# Fitting a minibinder to an HK97 gp10 family phage protein

The target is a phage protein of the HK97 gp10 family, possibly a single domain of it.

Target sequence: MGWTSKPSAFTKTIEADLTKKQKDIVIDALGGVVLASPVDTGAYRASHRVSINQTDQSFNEAEKDKGGGSTISKGSSALSRLVPYSTVYIQTNAPYATKIEYGDFTDKPETPKTTGGYSRQAPQGVYGLTFNYIAQKYGG

Starting binder, 84 residues: MSEEEKKYNLPSPENQKKINELEEKLKKFKYVSIVAISIPGPPPPFPFYLINTDDDEDKEEAKKIVEEIRKLYPKGTEVEIIFI

Here is the predicted structure of the unmutated complex.
């Protein structure tokens, strides 16, 4: 049995392991954006899409998910078809996402649901906060 | 690309072309990516490059390529590399 490996024959992680690691990170990020989303009617929580190799530009105003469980389940189901070397997109197309993310409420008097222009349920942005968390957890 | 992509502070079309060329160099590392897009209008996307290699020289090459990609995104964008 040889104890040395050939430099040019360096073996990489198998495709299934790579795909599982990618899926786990995506699910963690999806959970983060869903849970950080303001609840209100549940429309924003329901708006987060997970897609493979192509963006998902859909938005359904009538779709609600106050608990976030349906949204996470749908995103996890989309990942069941993940194949190696895919790009995964996480996005919202809700037209009011900018106000949630950047606190576009700052030009209005405060209301019971806002503080300093942000929703009281998401004071630091949903996507920005989540992806800083992912970068800290997995980066490096 | 759409008008929403401009609103989201994404790379210019010229810079996106250069990013695509650099990503071609990453393919030898069997990279995968996760791109977060909050449409419309949030901070720039947070691309993560998940790179599968155990070779220290390959890791350093991949880091250099990803750093060049980061320079092509708008200022303040965080482009992250994860070795898996």
């Amino acid at each position: 049995m040889g104890w040395t490996s050939k430099p040019s024959a360096f073996t990489k992680t198998i495709e299934a392991d790579l795909t599982k690691k990618q899926k786990d990170i995506v699910i963690d990020a999806l959970g983060g954006v869903v849970l950080a989303s303001p609840v209100d009617t549940g429309a924003y929580r329901a708006s987060h899409r997970v897609s493979i190799n192509q963006t998902d530009q859909s938005f359904n105003e009538a779709e609600k998910d106050k608990g976030g469980g349906s949204t996470i389940s749908k995103g996890s189901s989309a990942l069941s078809r993940l194949v190696p070397y895919s790009t995964v997109y996480i996005q919202t197309n809700a037209p009011y996402a900018t106000k949630i993310e950047y606190g576009d409420f700052t030009d209005k008097p405060e209301t019971p649901k806002t503080t300093g222009g942000y929703s009281r349920q998401a004071p630091q942005g949903v996507y920005g906060l989540t992806f800083n968390y992912i970068a800290q957890k997995y980066g490096g | 690309m759409s008008e929403e992509e401009k609103k989201y502070n994404l790379p210019s079309p010229e810079n996106q072309k250069k990013i695509n060329e650099l990503e071609e160099k990453l393919k030898k590392f069997k990279y995968v990516s996760i791109v977060a897009i909050s449409i419309p209008g949030p901070p720039p996307p947070f691309p993560f490059y998940l790179i599968n290699t155990d070779d220290d020289e390959d890791k350093e090459e991949a880091k250099k390529i990803v750093e060049e990609i980061r320079k092509l995104y708008p200022k303040g964008t965080e482009v992250e590399i994860i070795f898996i």

The target site includes helical surfaces bearing Ile25, Tyr127, Phe131, Ile134 and Tyr138, a strand running from Val88 to Thr92, and neighboring loops. Every structure and outcome here comes from computation, and no affinity has been measured. Each variant is made from, and compared with, the template, meaning the best design so far.

## The binder's sheet and its adjoining loop

Binder Phe46, in the second strand, rests against target Phe131. Does changing Phe46 to Asn impair binding?

Prediction: No, binding is left intact. Asn still lies against target Phe131, suggesting that this contact does not need a second aromatic ring.

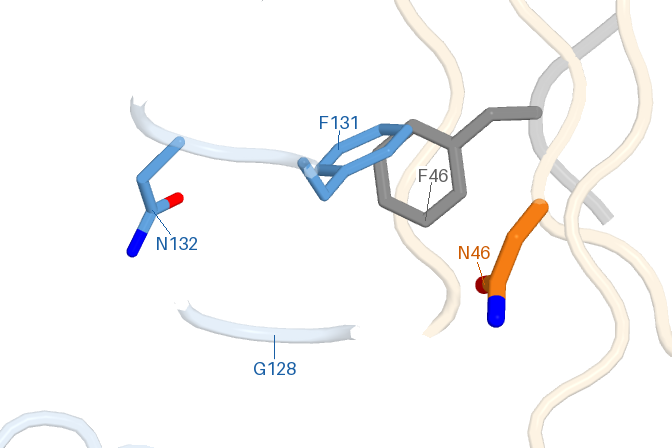
Phe46 to Asn beside target Phe131 and Asn132, with the old side chain gray, the new one orange and target residues blue. Each close-up shows one of several predicted models, with close polar atoms joined by dashes; a bond that most other predictions lack is treated as absent in the text.

Binder Ile39, in a loop, grazes target Thr92. Does Ile39 to Gln render the binder less effective?

Prediction: No, it is about equally effective. Gln brushes target Glu101 and Tyr127, apparently trading one marginal contact for others.

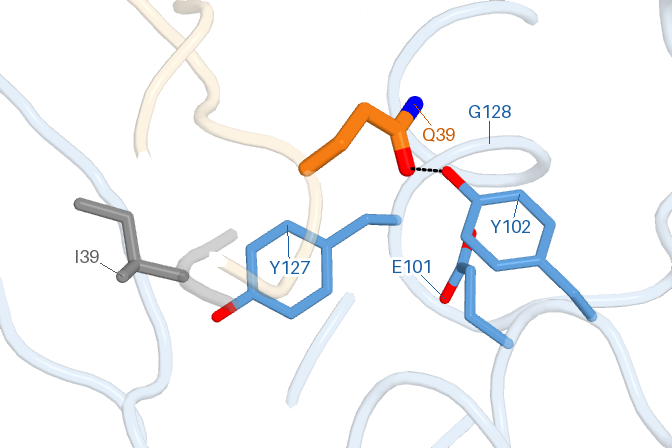
Ile39 to Gln, with target Glu101, Tyr102 and Tyr127.

In the binder's first strand, Val35 lightly touches target Val88, while Ile37 just reaches target Ile90 and Tyr127. How does a variant combining Val35 to Asp and Ile37 to Val fare?

Prediction: It fares worse. Asp35 hydrogen-bonds to the backbone of target Ser86, and Val37 meets target Phe131. Placing a charge near nonpolar surface may cost more than these contacts repay, though neither edit is tested alone.

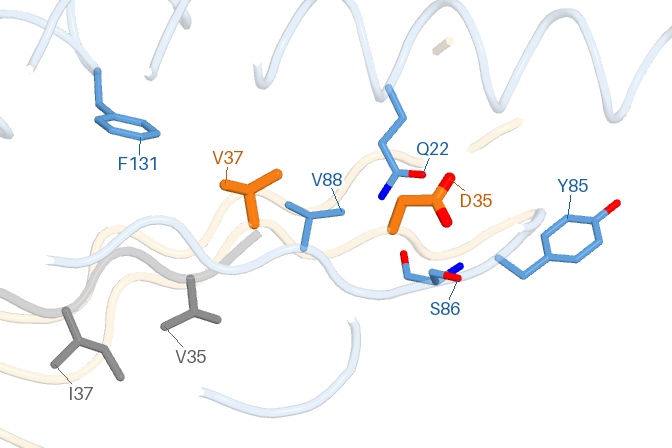
Val35 to Asp and Ile37 to Val, with target Ser86, Val88 and Phe131.

Binder Gly41, in the loop, has no lasting contact with the target. Does Gly41 to Val impair binding?

Prediction: No, binding is essentially unchanged. Val only skims target Thr98, and a new contact between binder Ile82 and target Gly139 brings no evident benefit.

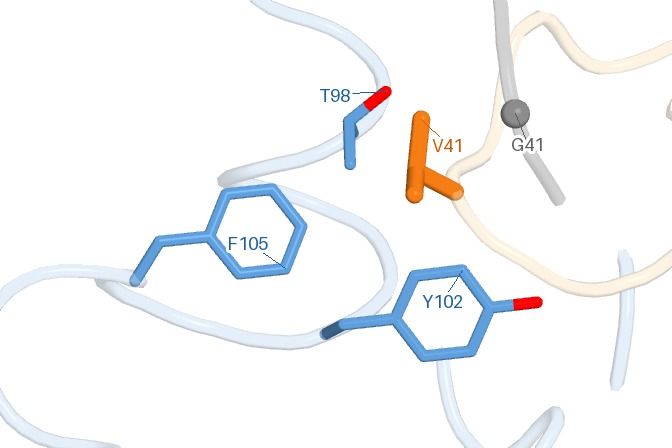
Gly41 to Val, with target Thr98, Tyr102 and Phe105.

Binder Ala36, in the first strand, grazes target Ile90. Does Ala36 to Gly make the binder less effective?

Prediction: No, it is about as effective. Gly forms backbone hydrogen bonds with target Val88 and Ile90, while binder Glu80 leaves target Ala135, so gain and loss may cancel. The starting design remains the template.

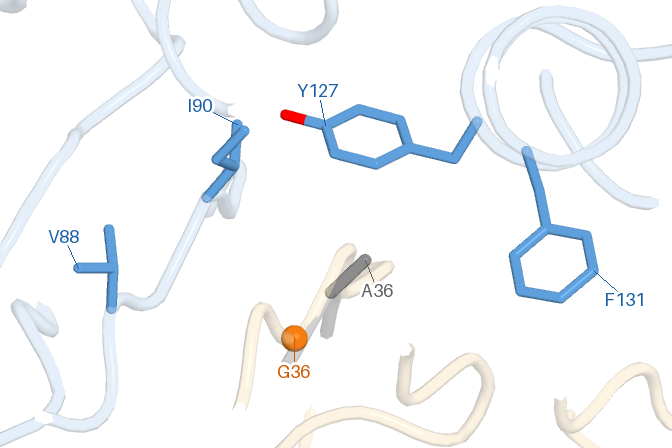
Ala36 to Gly, with target Val88 and Ile90.

Binder Leu50, in the second strand, sits against target Gln22 and Ile25. How does the Leu50 to Phe variant fare?

Prediction: It fares far better and becomes the template. Phe keeps target Ile25 and reaches Ile134 and Tyr138, probably filling the hydrophobic space between the helices more fully.

The binder also shifts. Its Tyr8 meets target Thr55, its Ile34 meets target Ile90, and its Lys27 gains a backbone hydrogen bond to target Tyr85. In exchange, binder Phe46 leaves target Phe131, and binder Phe48 leaves target Ile134 and Ala135.

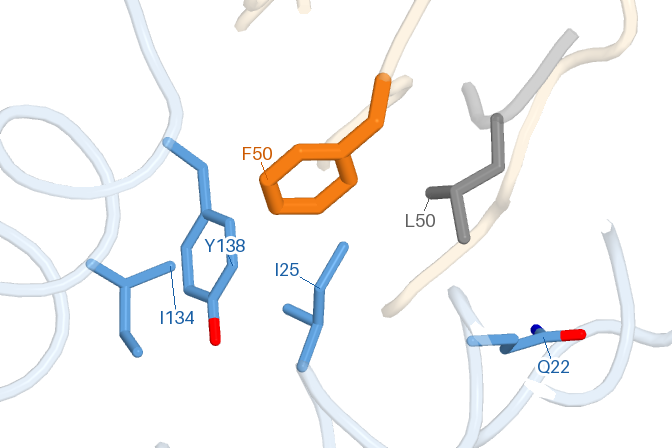
Leu50 to Phe, with target Gln22, Ile25, Ile134 and Tyr138.

## The binder's helices and contacts around the target strand

Binder Glu3, in the first helix, makes no stable contact with the target. Does Glu3 to Gln impair binding?

Prediction: No, binding is preserved. Gln also stays clear of the target, so this charge seems unimportant. Binder Ile34 and Pro43 lose their respective contacts with target Phe131 and Tyr102 at no apparent cost.

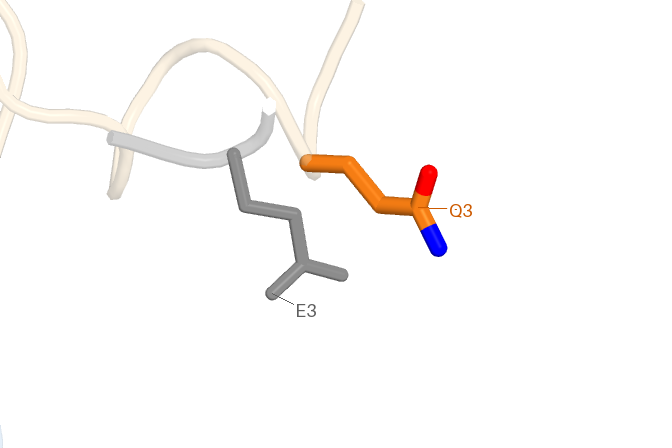
Glu3 to Gln, with no target residue near enough to draw.

Two binder loop residues come next: Leu10 brushes target Thr55 and Tyr89, and Pro40 rests on target Asn93. Do Leu10 to Ile and Pro40 to Tyr together render the binder less effective?

Prediction: Yes, far less effective. Ile10 loses steady contact, and Tyr40 only grazes target Thr92 and Asn93. The binder shifts, its Glu4 losing a hydrogen bond to target Thr55 and its Tyr8 leaving target Thr55 and Gln57. Loosening the first helix's hold may explain the decline, but either edit could be responsible.

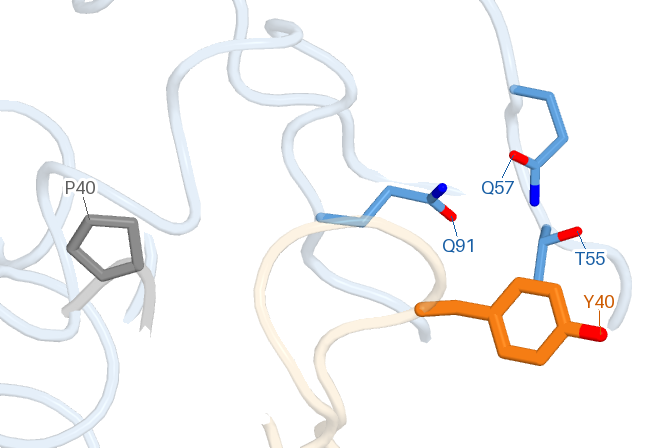
Pro40 to Tyr, with target Thr55, Gln57 and Gln91.

Binder Lys27, in the second helix, lies against target Tyr85 and makes a backbone hydrogen bond to it. Binder Ile37 now touches target Tyr89 and Gln91 and pairs its backbone with target Ile90 and Thr92. How does Lys27 to Leu with Ile37 to Val fare?

Prediction: It fares far worse. The binder docks differently, with Leu27 away from the target and Val37 against target Phe131. Losing both the strand pairing there and the hold on target Tyr85 is a plausible cause.

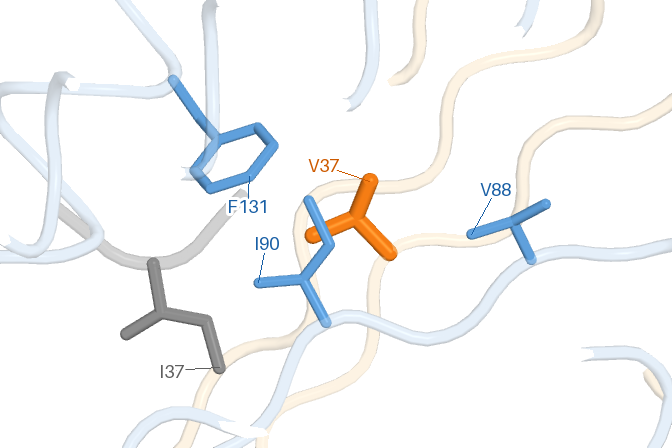
Ile37 to Val, with target Val88, Ile90 and Phe131.

## The face toward the target's helices

Binder Phe48, in the second strand, leans on target Phe131. Does Phe48 to Ile impair binding?

Prediction: No, binding is left intact. Ile keeps the same partner, so a smaller hydrophobic side chain appears sufficient. The template retains Phe48.

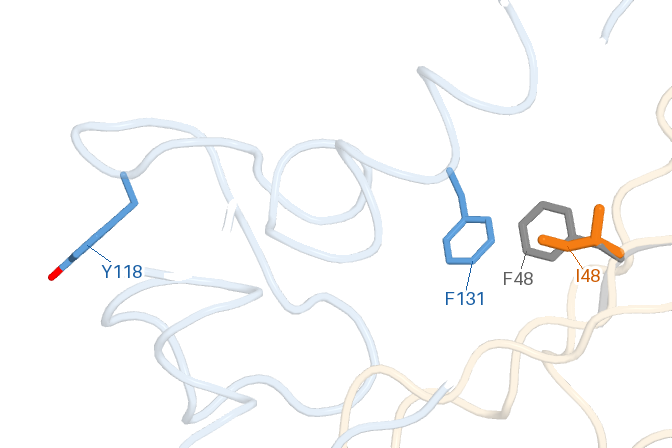
Phe48 to Ile, with target Tyr118 and Phe131.

Binder Ser38 ends the first strand against target Glu101 and Tyr127, and binder Ile39 now contacts target Ala97, Thr98 and Tyr102. Do Ser38 to Ile and Ile39 to Gly make the binder less effective?

Prediction: No, it is more effective, and both edits join Phe50 in the template. Ile38 adds target Ala97 to the serine's partners, and Gly39 forms a backbone hydrogen bond with target Thr92. Binder Pro42 and Pro43 reach target Tyr118, and Pro43 also meets target Thr98, although binder Glu4 and Tyr8 lose contacts. The edits may cooperate, with Ile supplying nonpolar bulk while flexible Gly extends the strand pairing.

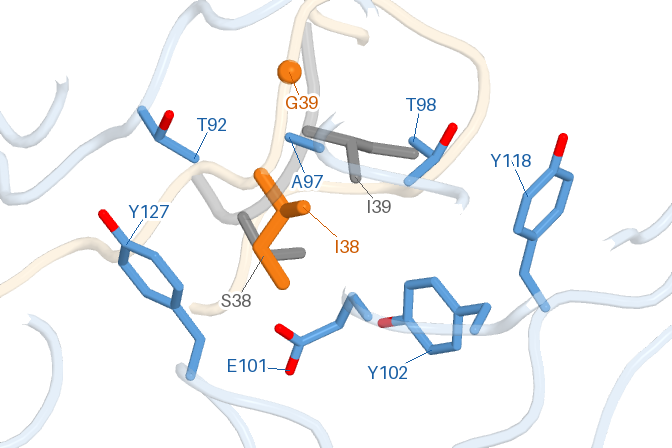
Ser38 to Ile and Ile39 to Gly, with target Thr92, Ala97, Glu101 and Tyr127.

## Along the paired strands and their flanks

Binder Ser33, in the first strand, pairs with target Val88, makes a backbone hydrogen bond to target Gln22 and hydrogen-bonds to target Thr87. How does Ser33 to Asn fare?

Prediction: It fares about equally. Asn, also small and polar, preserves these bonds and settles against target Thr87, while binder Pro42 leaves target Tyr118.

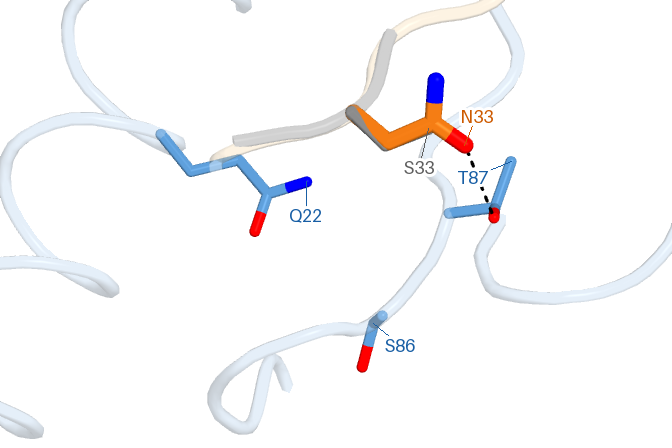
Ser33 to Asn, with target Gln22, Ser86 and Thr87.

Binder Pro40 still rests on target Asn93. Does Pro40 to His impair binding?

Prediction: No, binding holds. His finds no steady partner, binder Pro42 and Pro43 leave target Tyr118, and binder Glu80 loses its salt bridge to target Arg120. Binder Tyr8 regains target Thr55 and Gln91, which may compensate.

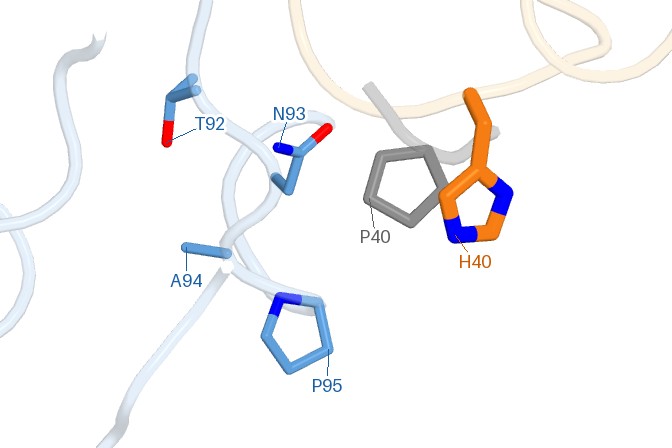
Pro40 to His, with target Thr92, Asn93 and Ala94.

Binder Lys27 remains beside target Tyr85. Does Lys27 to His render the binder less effective?

Prediction: No, it is about equally effective. His keeps both the packing and the backbone hydrogen bond, so lysine itself seems unnecessary. Binder Pro42 and Glu80 again lose their links to target Tyr118 and Arg120 without clear penalty.

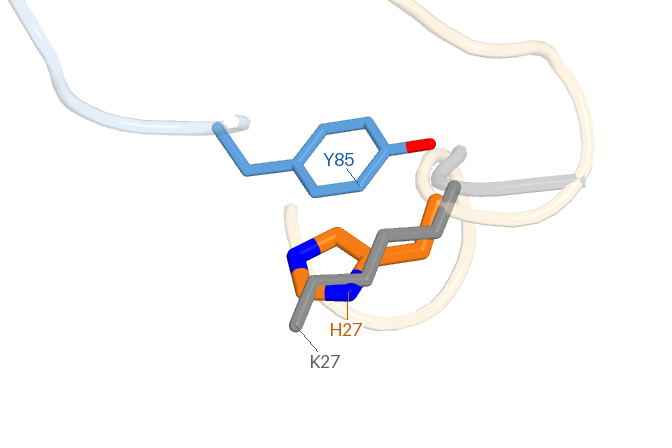
Lys27 to His, with target Tyr85.

Binder Phe48 touches target Phe131 in this template too. How does Phe48 to Ile fare alongside Ile38 and Gly39?

Prediction: It again fares about equally, probably because Ile maintains that hydrophobic contact. Elsewhere, binder Pro43 gains target Phe105, and binder Ser33 loses its hydrogen bond to target Thr87.

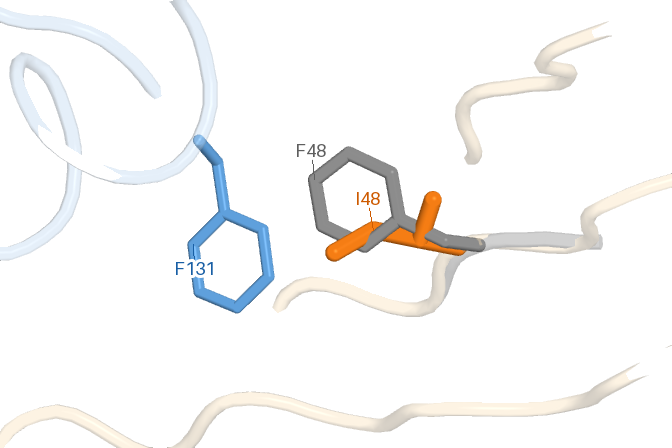
Phe48 to Ile, with target Phe131.

Binder Ala36 now nestles against target Tyr127 and Phe131, while binder Ile37 lies across target Tyr89 and Gln91. Do Ala36 to Ile and Ile37 to Ala impair binding?

Prediction: Yes, binding is impaired. Ile36 touches only target Tyr127, and Ala37 keeps its backbone bonds but loses the side-chain packing. Binder Ile34 and Ile38 also lose contacts, though Phe46 and Phe48 gain some. The pair may crowd one face of the strand while leaving the other underfilled.

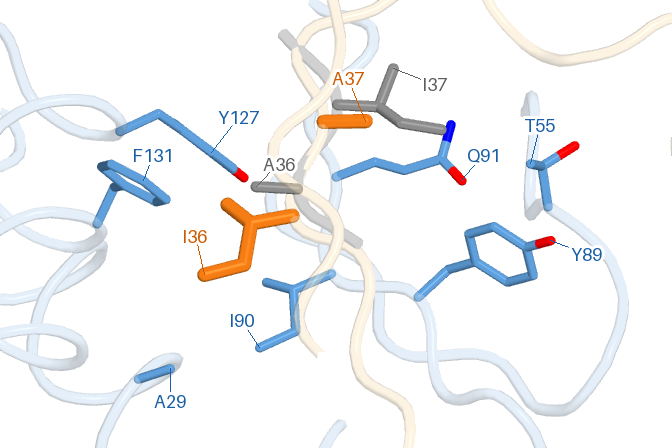
Ala36 to Ile and Ile37 to Ala, with target Tyr89, Gln91, Tyr127 and Phe131.

Binder Tyr31, in the loop before the first strand, lies against target Tyr85. Does Tyr31 to Lys make the binder less effective?

Prediction: Yes, far less effective. The variant cannot be placed reliably on the target, so its contacts are unknown. A flexible, charged chain may be a poor substitute for a broad ring that steadies this end of the strand.

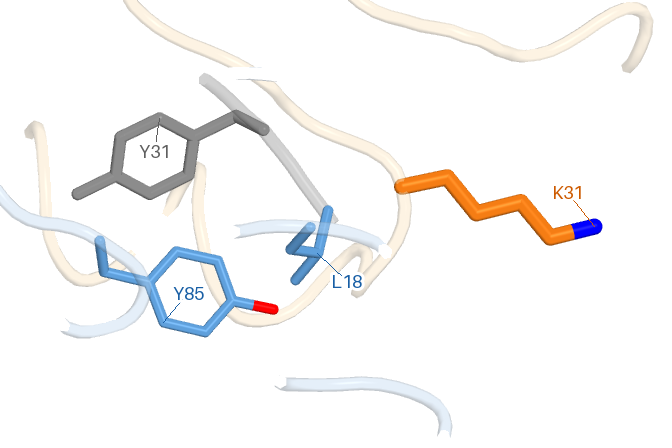
Tyr31 to Lys, overlaid on the template's pose, with target Leu18 and Tyr85.

Binder Ile34, in the first strand, sits among target Ile25, Val26, Ile90 and Phe131. Binder Phe83, in the third, shares a backbone hydrogen bond with target Gly140. How does Ile34 to Val with Phe83 to Lys fare?

Prediction: It fares far worse. Val34 only brushes target Gln22 and Val88, and Lys83 has no lasting contact. The binder shifts, and its Tyr8, Lys27 and Ser33 lose hydrogen bonds. Val may underfill the hydrophobic cluster, or Lys may unsettle the binder's sheet, and this variant cannot separate the two.

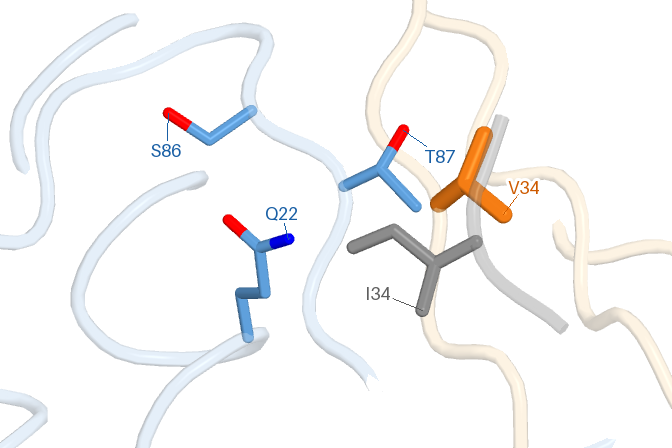
Ile34 to Val, with target Gln22, Ser86 and Thr87.

## The whole interface

The best design carries Ser38 to Ile, Ile39 to Gly and Leu50 to Phe. It is predicted to bind far better than the start, with a confidently modelled interface.

Final sequence: MSEEEKKYNLPSPENQKKINELEEKLKKFKYVSIVAIIGPGPPPPFPFYFINTDDDEDKEEAKKIVEEIRKLYPKGTEVEIIFI

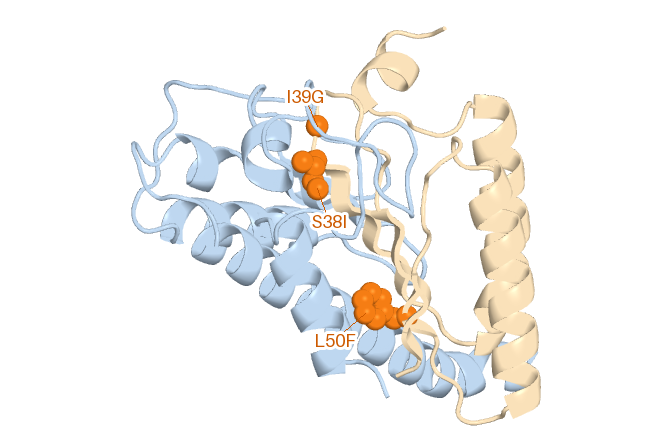
The final complex, with the target pale blue, the binder pale orange and the edited positions Ile38, Gly39 and Phe50 as orange spheres.

The predictions favor a binder whose backbone, from Ser33 to Gly39, pairs with the target strand from Val88 to Thr92. Single edits give the clearest support to two aromatic binder residues: Phe50 against target Ile25 and Ile134, and Tyr31 against target Tyr85. Paired edits suggest keeping branched hydrophobic side chains at binder positions 34, 35 and 37, a small one at 36, and Ile38 followed by Gly39.

Other binder positions are more forgiving in the models: 27 accepts His, 33 accepts Asn and 48 accepts Ile, while the single edits at 3, 40, 41 and 46 change little. The predictions disfavor Lys at 31, the pairing of Ile10 with Tyr40, and combinations that put a charge at 35 or shorten Ile34 or Ile37, although the accompanying edits, such as Leu27 and Lys83, may share the blame.